How does an antibody grip a surface made largely of loops, where charged side chains and exposed backbone lie among hydrophobic groups? Polar atoms that give up water need new partners, while nonpolar ones need a close fit. That is the problem posed by our target, a bacterial cysteine-rich small domain-containing protein.

Target sequence: MSENYKFVQNTKCEYFPCHKVKNKDKFNCLFCFCPLYMLKDKCGGNFKYKNGIKDCSDCTIPHSENGYDYIMSKMDEVIKKGSERD

Starting antibody Fv: VH: EVQLVESGGGLVQPGGSLRLSCAASGFSISNYHMHWVRQAPGKGLEWVARINPKKDYIRYADSVKGRFTISADTSKNTAYLQMNSLRAEDTAVYYCARMPSHYKDDDDDEDYWGQGTLVTVSS VL: DIQMTQSPSSLSASVGDRVTITCRASQDFKYGLDDDLAWYQQKPGKAPKLLIYWADDLQSGVPSRFSGSGSGTDFTLTISSLQPEDFATYYCQQEFNGLFTFGQGTKVEIK

Predicted structure:
Amino acid sequence: MSENYKFVQNTKCEYFPCHKVKNKDKFNCLFCFCPLYMLKDKCGGNFKYKNGIKDCSDCTIPHSENGYDYIMSKMDEVIKKGSERD
Amino acid sequence: EVQLVESGGGLVQPGGSLRLSCAASGFSISNYHMHWVRQAPGKGLEWVARINPKKDYIRYADSVKGRFTISADTSKNTAYLQMNSLRAEDTAVYYCARMPSHYKDDDDDEDYWGQGTLVTVSS
Amino acid sequence: DIQMTQSPSSLSASVGDRVTITCRASQDFKYGLDDDLAWYQQKPGKAPKLLIYWADDLQSGVPSRFSGSGSGTDFTLTISSLQPEDFATYYCQQEFNGLFTFGQGTKVEIK
């Protein structure tokens, strides 16, 4: 069985690839809007704070070939965070 | 010609403080990732910290987090490493380096190193 | 838990020998973009010098006898015909989430 659900490229994106890469064929766009953003400092990614706002523009985990597996390993935490009622 | 010159090393007692400087010439440090890498006598390389002033990007190795502070003064084209609560295991030659980076808007495939400055933490 | 393990820790070789050094990265590094692994050479009393980046890209000015290979967590530096100036310590290095990790080094000595 294929694993096509783990990977997609938006090759018509004006910024593709939005990071300098050696092999464009491995550049993943599936989680360009990364769900781990809401985990704040515990996302395990490469972030910084700019004027109090979490800036993930240098993070490459969602774009890595294996990024799906990493992000999905933390999705239980994302779902818990998102299920918290106001 | 790119040049990095470290200074500020010396002998200090445990628990003491020391500030290292890395004076850069031939490029503006504001646009690059500057690093400190240390090497204990007879041992391997250990990365310590990095800074990119333009991106407000700073990272530390776990072994120094909370004790060391990296900073830059772009008007003097100089990076600094403030070392507090020094321990015997911090004894090393400290190198300043500009190292490759390929993040968004980075385009740096070059490495440049100073000759190092010795820090000795001893009673 | 970020670790880089080199093998061997040291080796002795003669001029003209083919030399192979391996580097095994922590599984956490496999979630990086591309194979972002570098090899550095360091001679006694000198600062390190970049040889190879992105696992197999030769830095400008580095002799073609140096080559890199590997992917994922297993990487190799090869010197196809060892020269007198190649007796040095070699380090692999990987970056993940802005953190740099060096291997423990491999000392290449004259036999």
């Amino acid at each position: 069985m294929s694993e096509n659900y783990k990977f997609v490229q938006n090759t018509k994106c004006e910024y593709f690839p939005c990071h300098k890469v050696k092999n464009k064929d491995k550049f993943n766009c599936l989680f360009c809007f990364c769900p781990l953003y809401m985990l704040k400092d515990k996302c395990g990614g490469n972030f910084k704070y700019k004027n109090g706002i979490k800036d993930c523009s240098d993070c490459t985990i969602p774009h890595s070939e294996n990024g799906y597996d990493y992000i999905m390993s933390k999705m239980d935490e994302v779902i818990k965070k998102g299920s918290e009622r106001d | 010609e790119v040049q990095l010159v470290e200074s500020g090393g010396g002998l200090v007692q445990p628990g003491g403080s020391l500030r290292l400087s890395c004076a850069a010439s031939g490029f503006s440090i504001s646009n690059y990732h500057m690093h400190w890498v240390r090497q204990a006598p007879g041992k391997g390389l250990e990365w310590v910290a990095r800074i990119n002033p333009k991106k407000d990007y700073i990272r530390y190795a776990d072994s120094v987090k909370g004790r060391f502070t990296i900073s830059a003064d772009t008007s003097k084209n100089t990076a600094y490493l403030q070392m507090n609560s020094l321990r015997a295991e911090d004894t090393a030659v400290y190198y300043c380096a500009r190292m490759p980076s390929h993040y968004k808007d980075d385009d740096d495939d070059e490495d440049y190193w100073g000759q190092g400055t010795l820090v000795t933490v001893s009673s | 838990d970020i670790q880089m393990t080199q093998s061997p820790s040291s080796l002795s070789a003669s001029v003209g020998d083919r030399v192979t050094i391996t580097c095994r990265a922590s599984q956490d590094f496999k979630y990086g973009l591309d194979d972002d692994l570098a090899w550095y050479q360091q001679k006694p009393g000198k600062a390190p010098k970049l040889l190879i980046y992105w696992a197999d890209d030769l830095q400008s000015g580095v002799p073609s006898r140096f080559s890199g290979s590997g992917s994922g967590t297993d990487f190799t530096l090869t010197i196809s015909s060892l020269q007198p100036e190649d007796f040095a310590t070699y380090y692999c290095q990987q970056e993940f989430n802005g953190l740099f990790t060096f291997g423990q080094g491999t000392k290449v000595e004259i036999k």

All structures and effects on binding here are computed, not measured, and reflect how a model judges each predicted interface. Numbering is sequential along each chain. Binder residues are marked heavy or light, and the baseline is the best design so far.

## Variant 1

Q: What happens with heavy Y103G in CDR-H3 and light L33V in CDR-L1?

A: The pair gives a predicted loss. In the baseline, heavy Y103 hydrogen-bonds to target N46 and rests against D58, while light L33 nestles among target V21, F27, T60 and H63. Smaller side chains may leave gaps, but the variant cannot be placed reliably, and neither change is isolated.

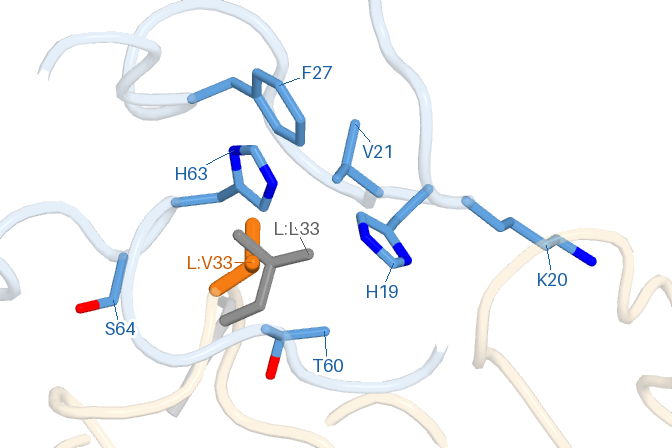
Light L33V, with the old side chain gray, the new one orange, and target residues including V21, F27, T60 and H63 blue. The close-ups each come from a single predicted structure, whose polar contacts are dashed; some don't hold up in repeat predictions, and the text doesn't count them.

## Variant 2

Q: How does light K30I/G32S, in CDR-L1, fare?

A: It outperforms the start in silico and becomes the baseline. Light I30 keeps the backbone hydrogen bond to target N66, and light S32, like the glycine, only grazes target S64. These unchanged contacts do not explain the gain.

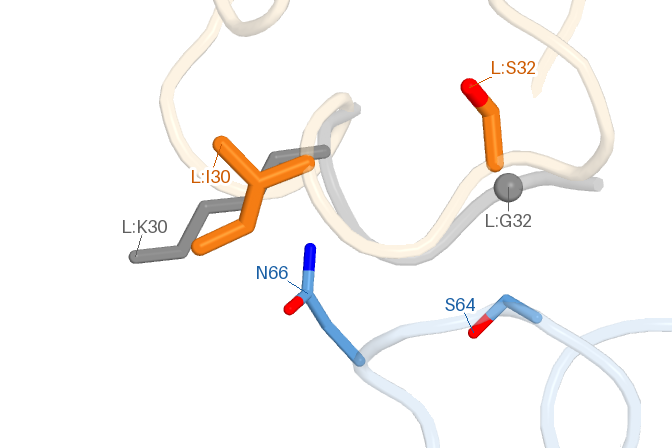
Light K30I/G32S beside target S64 and N66.

## Variant 3

Q: What about two methionines, heavy K104M in CDR-H3 and light Y31M in CDR-L1?

A: The calculation strongly disfavors them. Heavy K104 ordinarily lies against target C18 and H19. Light Y31 meets target N66 and Y70, and its backbone bonds to S64. A flexible methionine may replace a flat ring poorly, though no dependable binding arrangement emerges to check this.

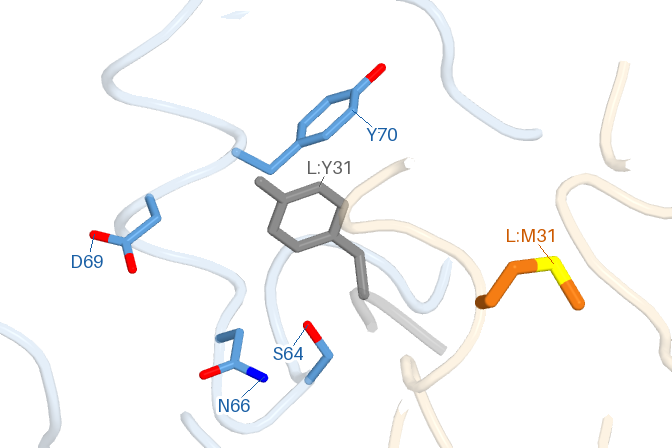
Light Y31M, laid onto the earlier design's pose, with target S64, N66, D69 and Y70.

## Variant 4

Q: Suppose heavy Y57F, in CDR-H2, accompanies light Y31D?

A: A large predicted loss follows, with the complex left uncertain. Heavy Y57 hydrogen-bonds to target N46 and leans on N46 and D58. Phenylalanine removes its hydroxyl, while light D31 replaces the ring beside target Y70 with a charge. Either could be costly.

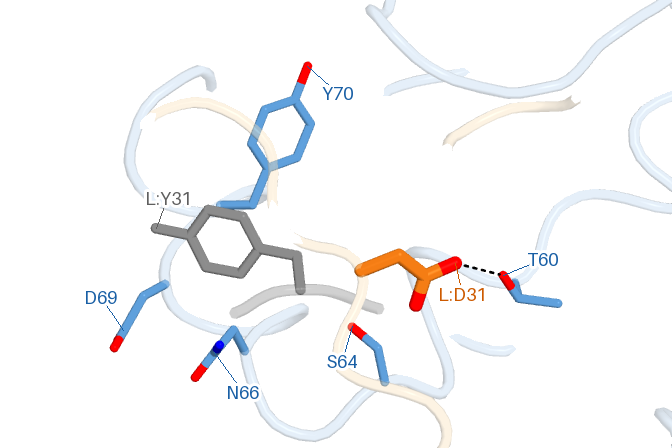
Light Y31D near target S64, N66, D69 and Y70.

## Variant 5

Q: Where does heavy S101Y, in CDR-H3, lead when paired with light I30S?

A: The variant underperforms in silico. Heavy S101 skims target K20, whereas the tyrosine finds no consistent partner. Light S30 loses the backbone bond to target N66. Elsewhere, heavy D107 gains a salt bridge to target K20, but light N97 stops packing against target N46. The losses apparently outweigh the new bridge.

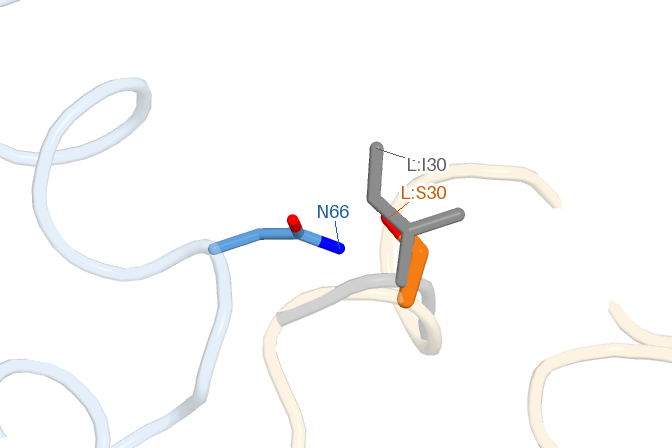
Light I30S beside target N66.

## Variant 6

Q: Does lengthening a CDR-H3 acid, heavy D106E, matter?

A: The prediction is essentially level, so the baseline stays. Marginal contact with target K20 becomes a backbone hydrogen bond, and heavy D107 adds a salt bridge to that lysine. Such polar contacts may only repay the cost of displacing water.

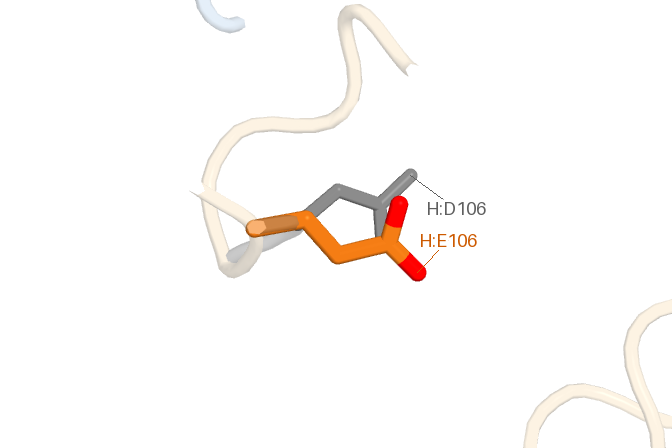
Heavy D106E, with no target residue near enough to draw.

## Variant 7

Q: What follows from heavy K104P together with light N97F in CDR-L3?

A: The predicted loss is large. Light N97 normally hydrogen-bonds to the backbone of target G44 and N46, which a phenylalanine side chain cannot do. Proline may also distort the heavy loop beside target C18 and H19. Without a trustworthy structure, both remain conjectures.

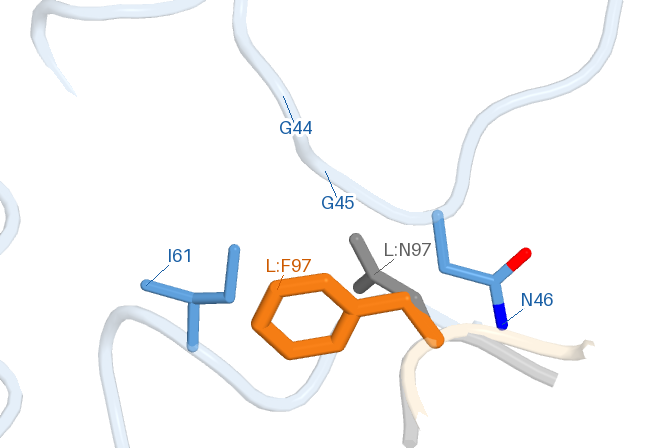
Light N97F with target G44, G45, N46 and I61.

## Variant 8

Q: How about exchanging two aromatics, through heavy Y103I and, in CDR-L3, light F96P?

A: This is heavily disfavored by the calculation, which settles on no convincing placement. The changes remove the tyrosine serving target N46 and D58 and the ring covering target I61. Both plausibly matter, but their shares cannot be separated.

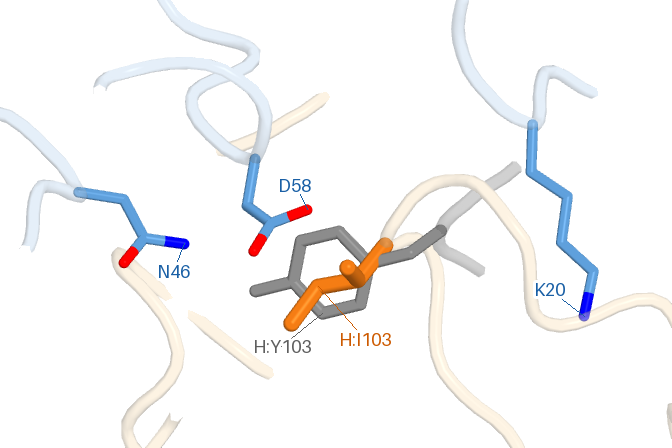
Heavy Y103I with target K20, N46 and D58.

## Variant 9

Q: What does an acid in CDR-H2, heavy I58E, do?

A: It brings a predicted gain and is carried forward. The isoleucine has no lasting target contact, whereas the glutamate's backbone hydrogen-bonds to target K48. Heavy Y57 now lies against that lysine too, and heavy K55 bonds to target S57. Negative charge near a lysine may help seat the whole loop.

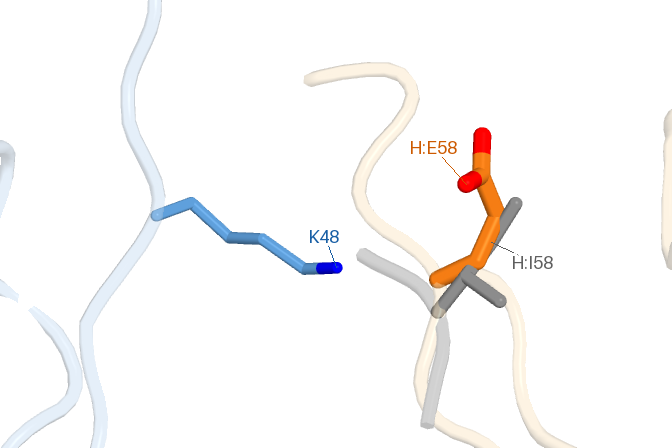
Heavy I58E beside target K48.

## Variant 10

Q: And one extra methyl group in CDR-H3, heavy S101T?

A: It underperforms sharply in silico. In this baseline, heavy S101 makes a backbone hydrogen bond to target K20, which threonine hardly reaches. Branching near the backbone may shift the loop. Bulk alone seems insufficient, since the tyrosine variant loses less, albeit in another background.

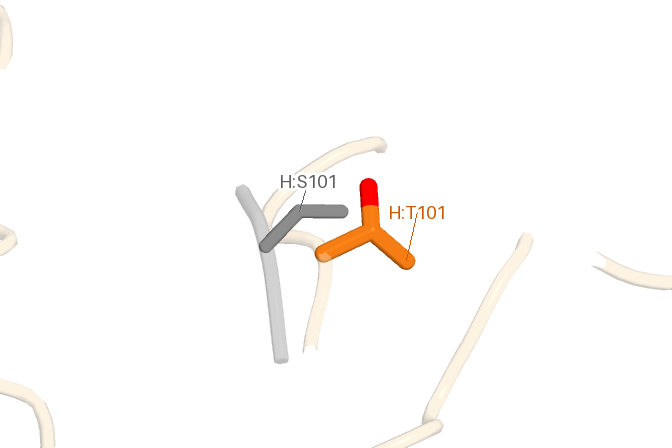
Heavy S101T, with no target residue within drawing range.

## Variant 11

Q: What if a CDR-L3 glycine acquires a side chain, as in light G98L?

A: The result is a large predicted loss. Leucine presses against target N46, which glycine only brushes, and several heavy-chain contacts appear. However, heavy K55 loses its bond to target S57, and heavy H102 its backbone pairing with target K20. The added bulk may push the antibody out of register.

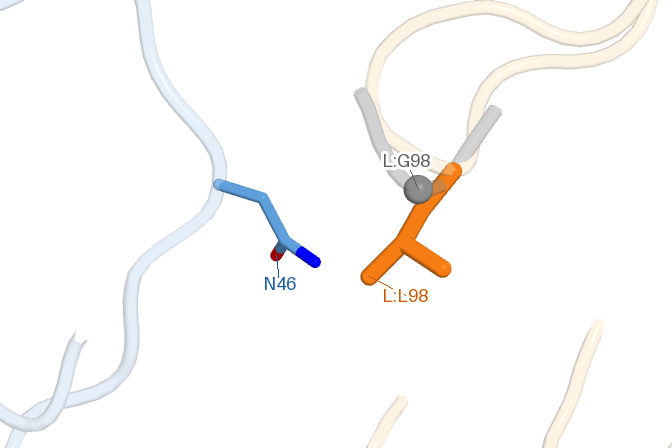
Light G98L beside target N46.

## Variant 12

Q: How does heavy Y57K/Y103T, spanning CDR-H2 and CDR-H3, compare?

A: It is strongly disfavored by the calculation. Heavy Y57 by now rests on target K48, K50 and D55. Its replacement forms salt bridges with target D55 and D58 and bonds to S57, while heavy K55 loses its links to S57 and D58, suggesting competition for partners. Heavy T103 gives up target N46 and D58, and heavy H102 loses its backbone pairing with target K20.

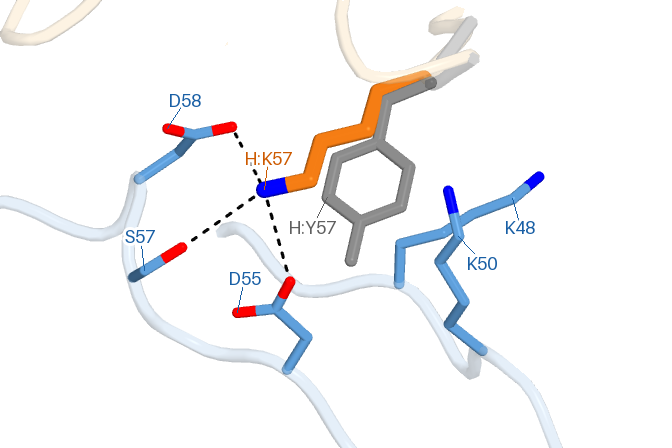
Heavy Y57K among target K48, K50, D55, S57 and D58.

## Variant 13

Q: What comes of light L33N/G98L, in CDR-L1 and CDR-L3?

A: A large loss is predicted, with no reliable binding geometry. Light L33 sits among target H19, V21, F27, T60 and H63, a partly hydrophobic patch probably ill suited to asparagine. Yet light G98L is already costly alone, so the asparagine's share is unknown.

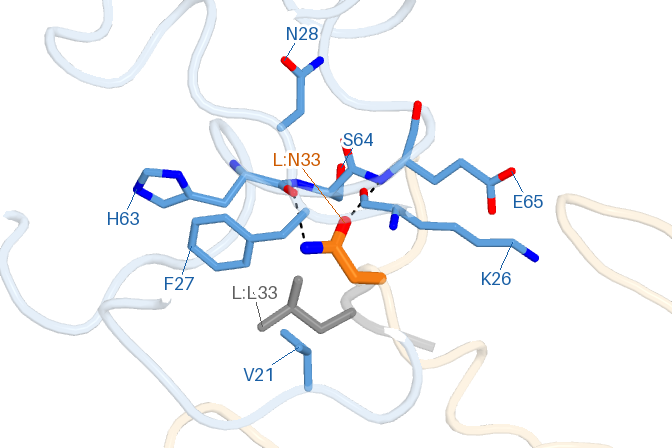
Light L33N near target V21, F27, H63 and S64.

## Variant 14

Q: What about swapping one ring for another, heavy Y103H?

A: Histidine underperforms in silico. It loses the tyrosine's contacts with target N46 and D58 and merely skirts K20. Heavy K55, heavy H102 and light W54 each lose a contact as well. This isolated change suggests that tyrosine's reach and hydroxyl matter beyond aromaticity.

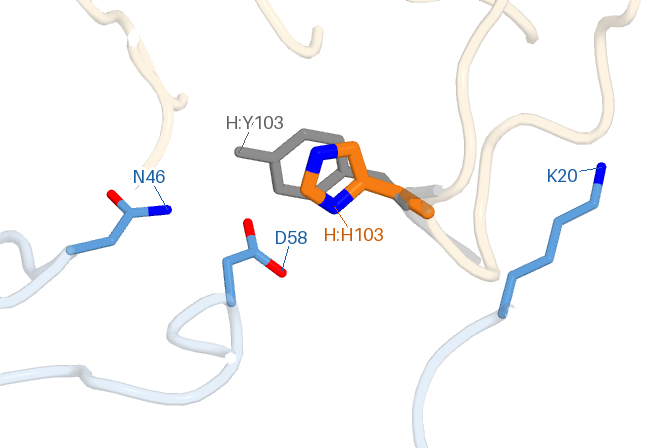
Heavy Y103H with target K20, N46 and D58.

## Variant 15

Q: How do two tryptophans fare, heavy K104W and, in CDR-L2, light D56W?

A: They produce a large predicted loss. Heavy K104 bonds to the backbone of target P17 and lies along C18 and H19, whereas tryptophan makes only glancing contact. Light W56 touches target K22 but forfeits the aspartate's salt bridge. Bulk seems a poor substitute for these polar interactions.

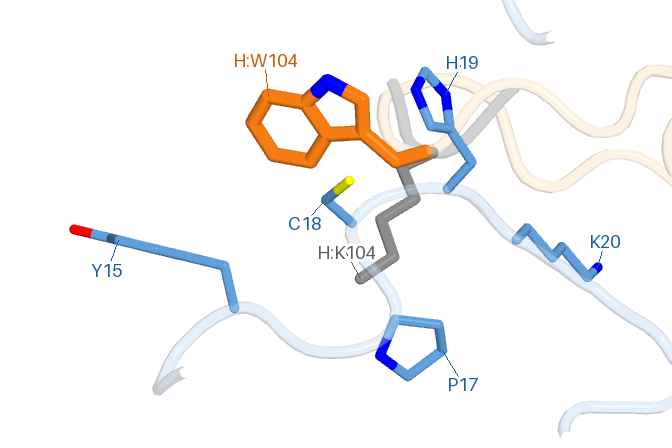
Heavy K104W near target P17, C18, H19 and K20.

## Variant 16

Q: What do two added hydroxyls in CDR-L3, light F96Y/F100Y, do?

A: The pair is favored by the calculation and joins the baseline. Light Y96 still covers target I61, and light position 100 has no persistent target contact before or after. Heavy D56 gains a backbone bond to target K48, while heavy K104 leaves target H19. The benefit may be indirect, and neither hydroxyl can be credited alone.

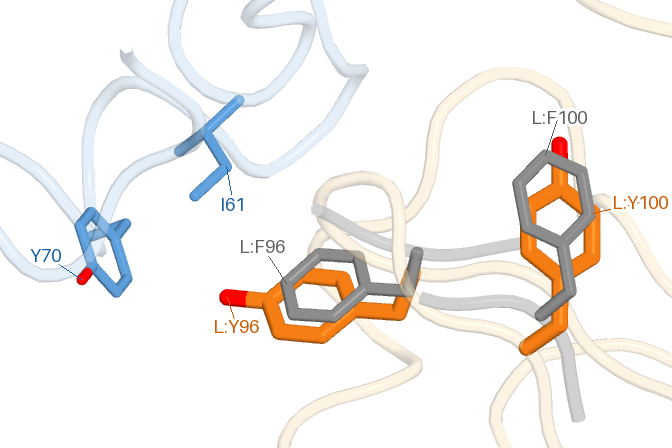
Light F96Y/F100Y with target I61 and Y70.

## What this target wants

The best design combines heavy I58E with light K30I/G32S/F96Y/F100Y. It far outperforms the start in silico, with moderate confidence in its modelled interface.

Final sequence: VH: EVQLVESGGGLVQPGGSLRLSCAASGFSISNYHMHWVRQAPGKGLEWVARINPKKDYERYADSVKGRFTISADTSKNTAYLQMNSLRAEDTAVYYCARMPSHYKDDDDDEDYWGQGTLVTVSS VL: DIQMTQSPSSLSASVGDRVTITCRASQDFIYSLDDDLAWYQQKPGKAPKLLIYWADDLQSGVPSRFSGSGSGTDFTLTISSLQPEDFATYYCQQEYNGLYTFGQGTKVEIK

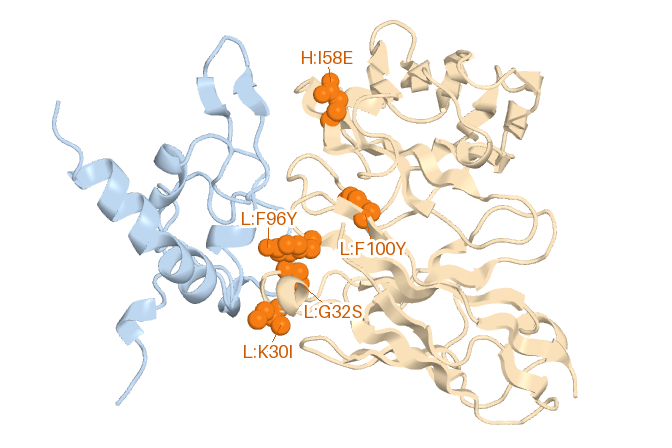
The final complex, with the target pale blue, the binder pale orange, and side chains that differ from the start as orange spheres.

The predictions favor acids facing the target's lysines: heavy D106 and D109 at target K20, light D56 and D57 at target K22, and heavy E58, now forming a salt bridge, at target K48. Heavy K55 supplies the positive charge for target D58.

For packing, they favor aromatics at light 31, 54 and 96 and heavy 57, with leucine at light 33. Light N97 and heavy H102 provide hydrogen bonds to exposed target backbone. Tyrosine remains preferred at heavy 103, although it is not among the final model's main contacts.

The calculations disfavor threonine at heavy 101, histidine at heavy 103 and leucine at light 98. Less directly, paired changes warn against replacing heavy K104, stripping out interface rings, or trading polar partners for hydrophobic bulk. New contacts appear most useful when the surrounding hydrogen bonds survive.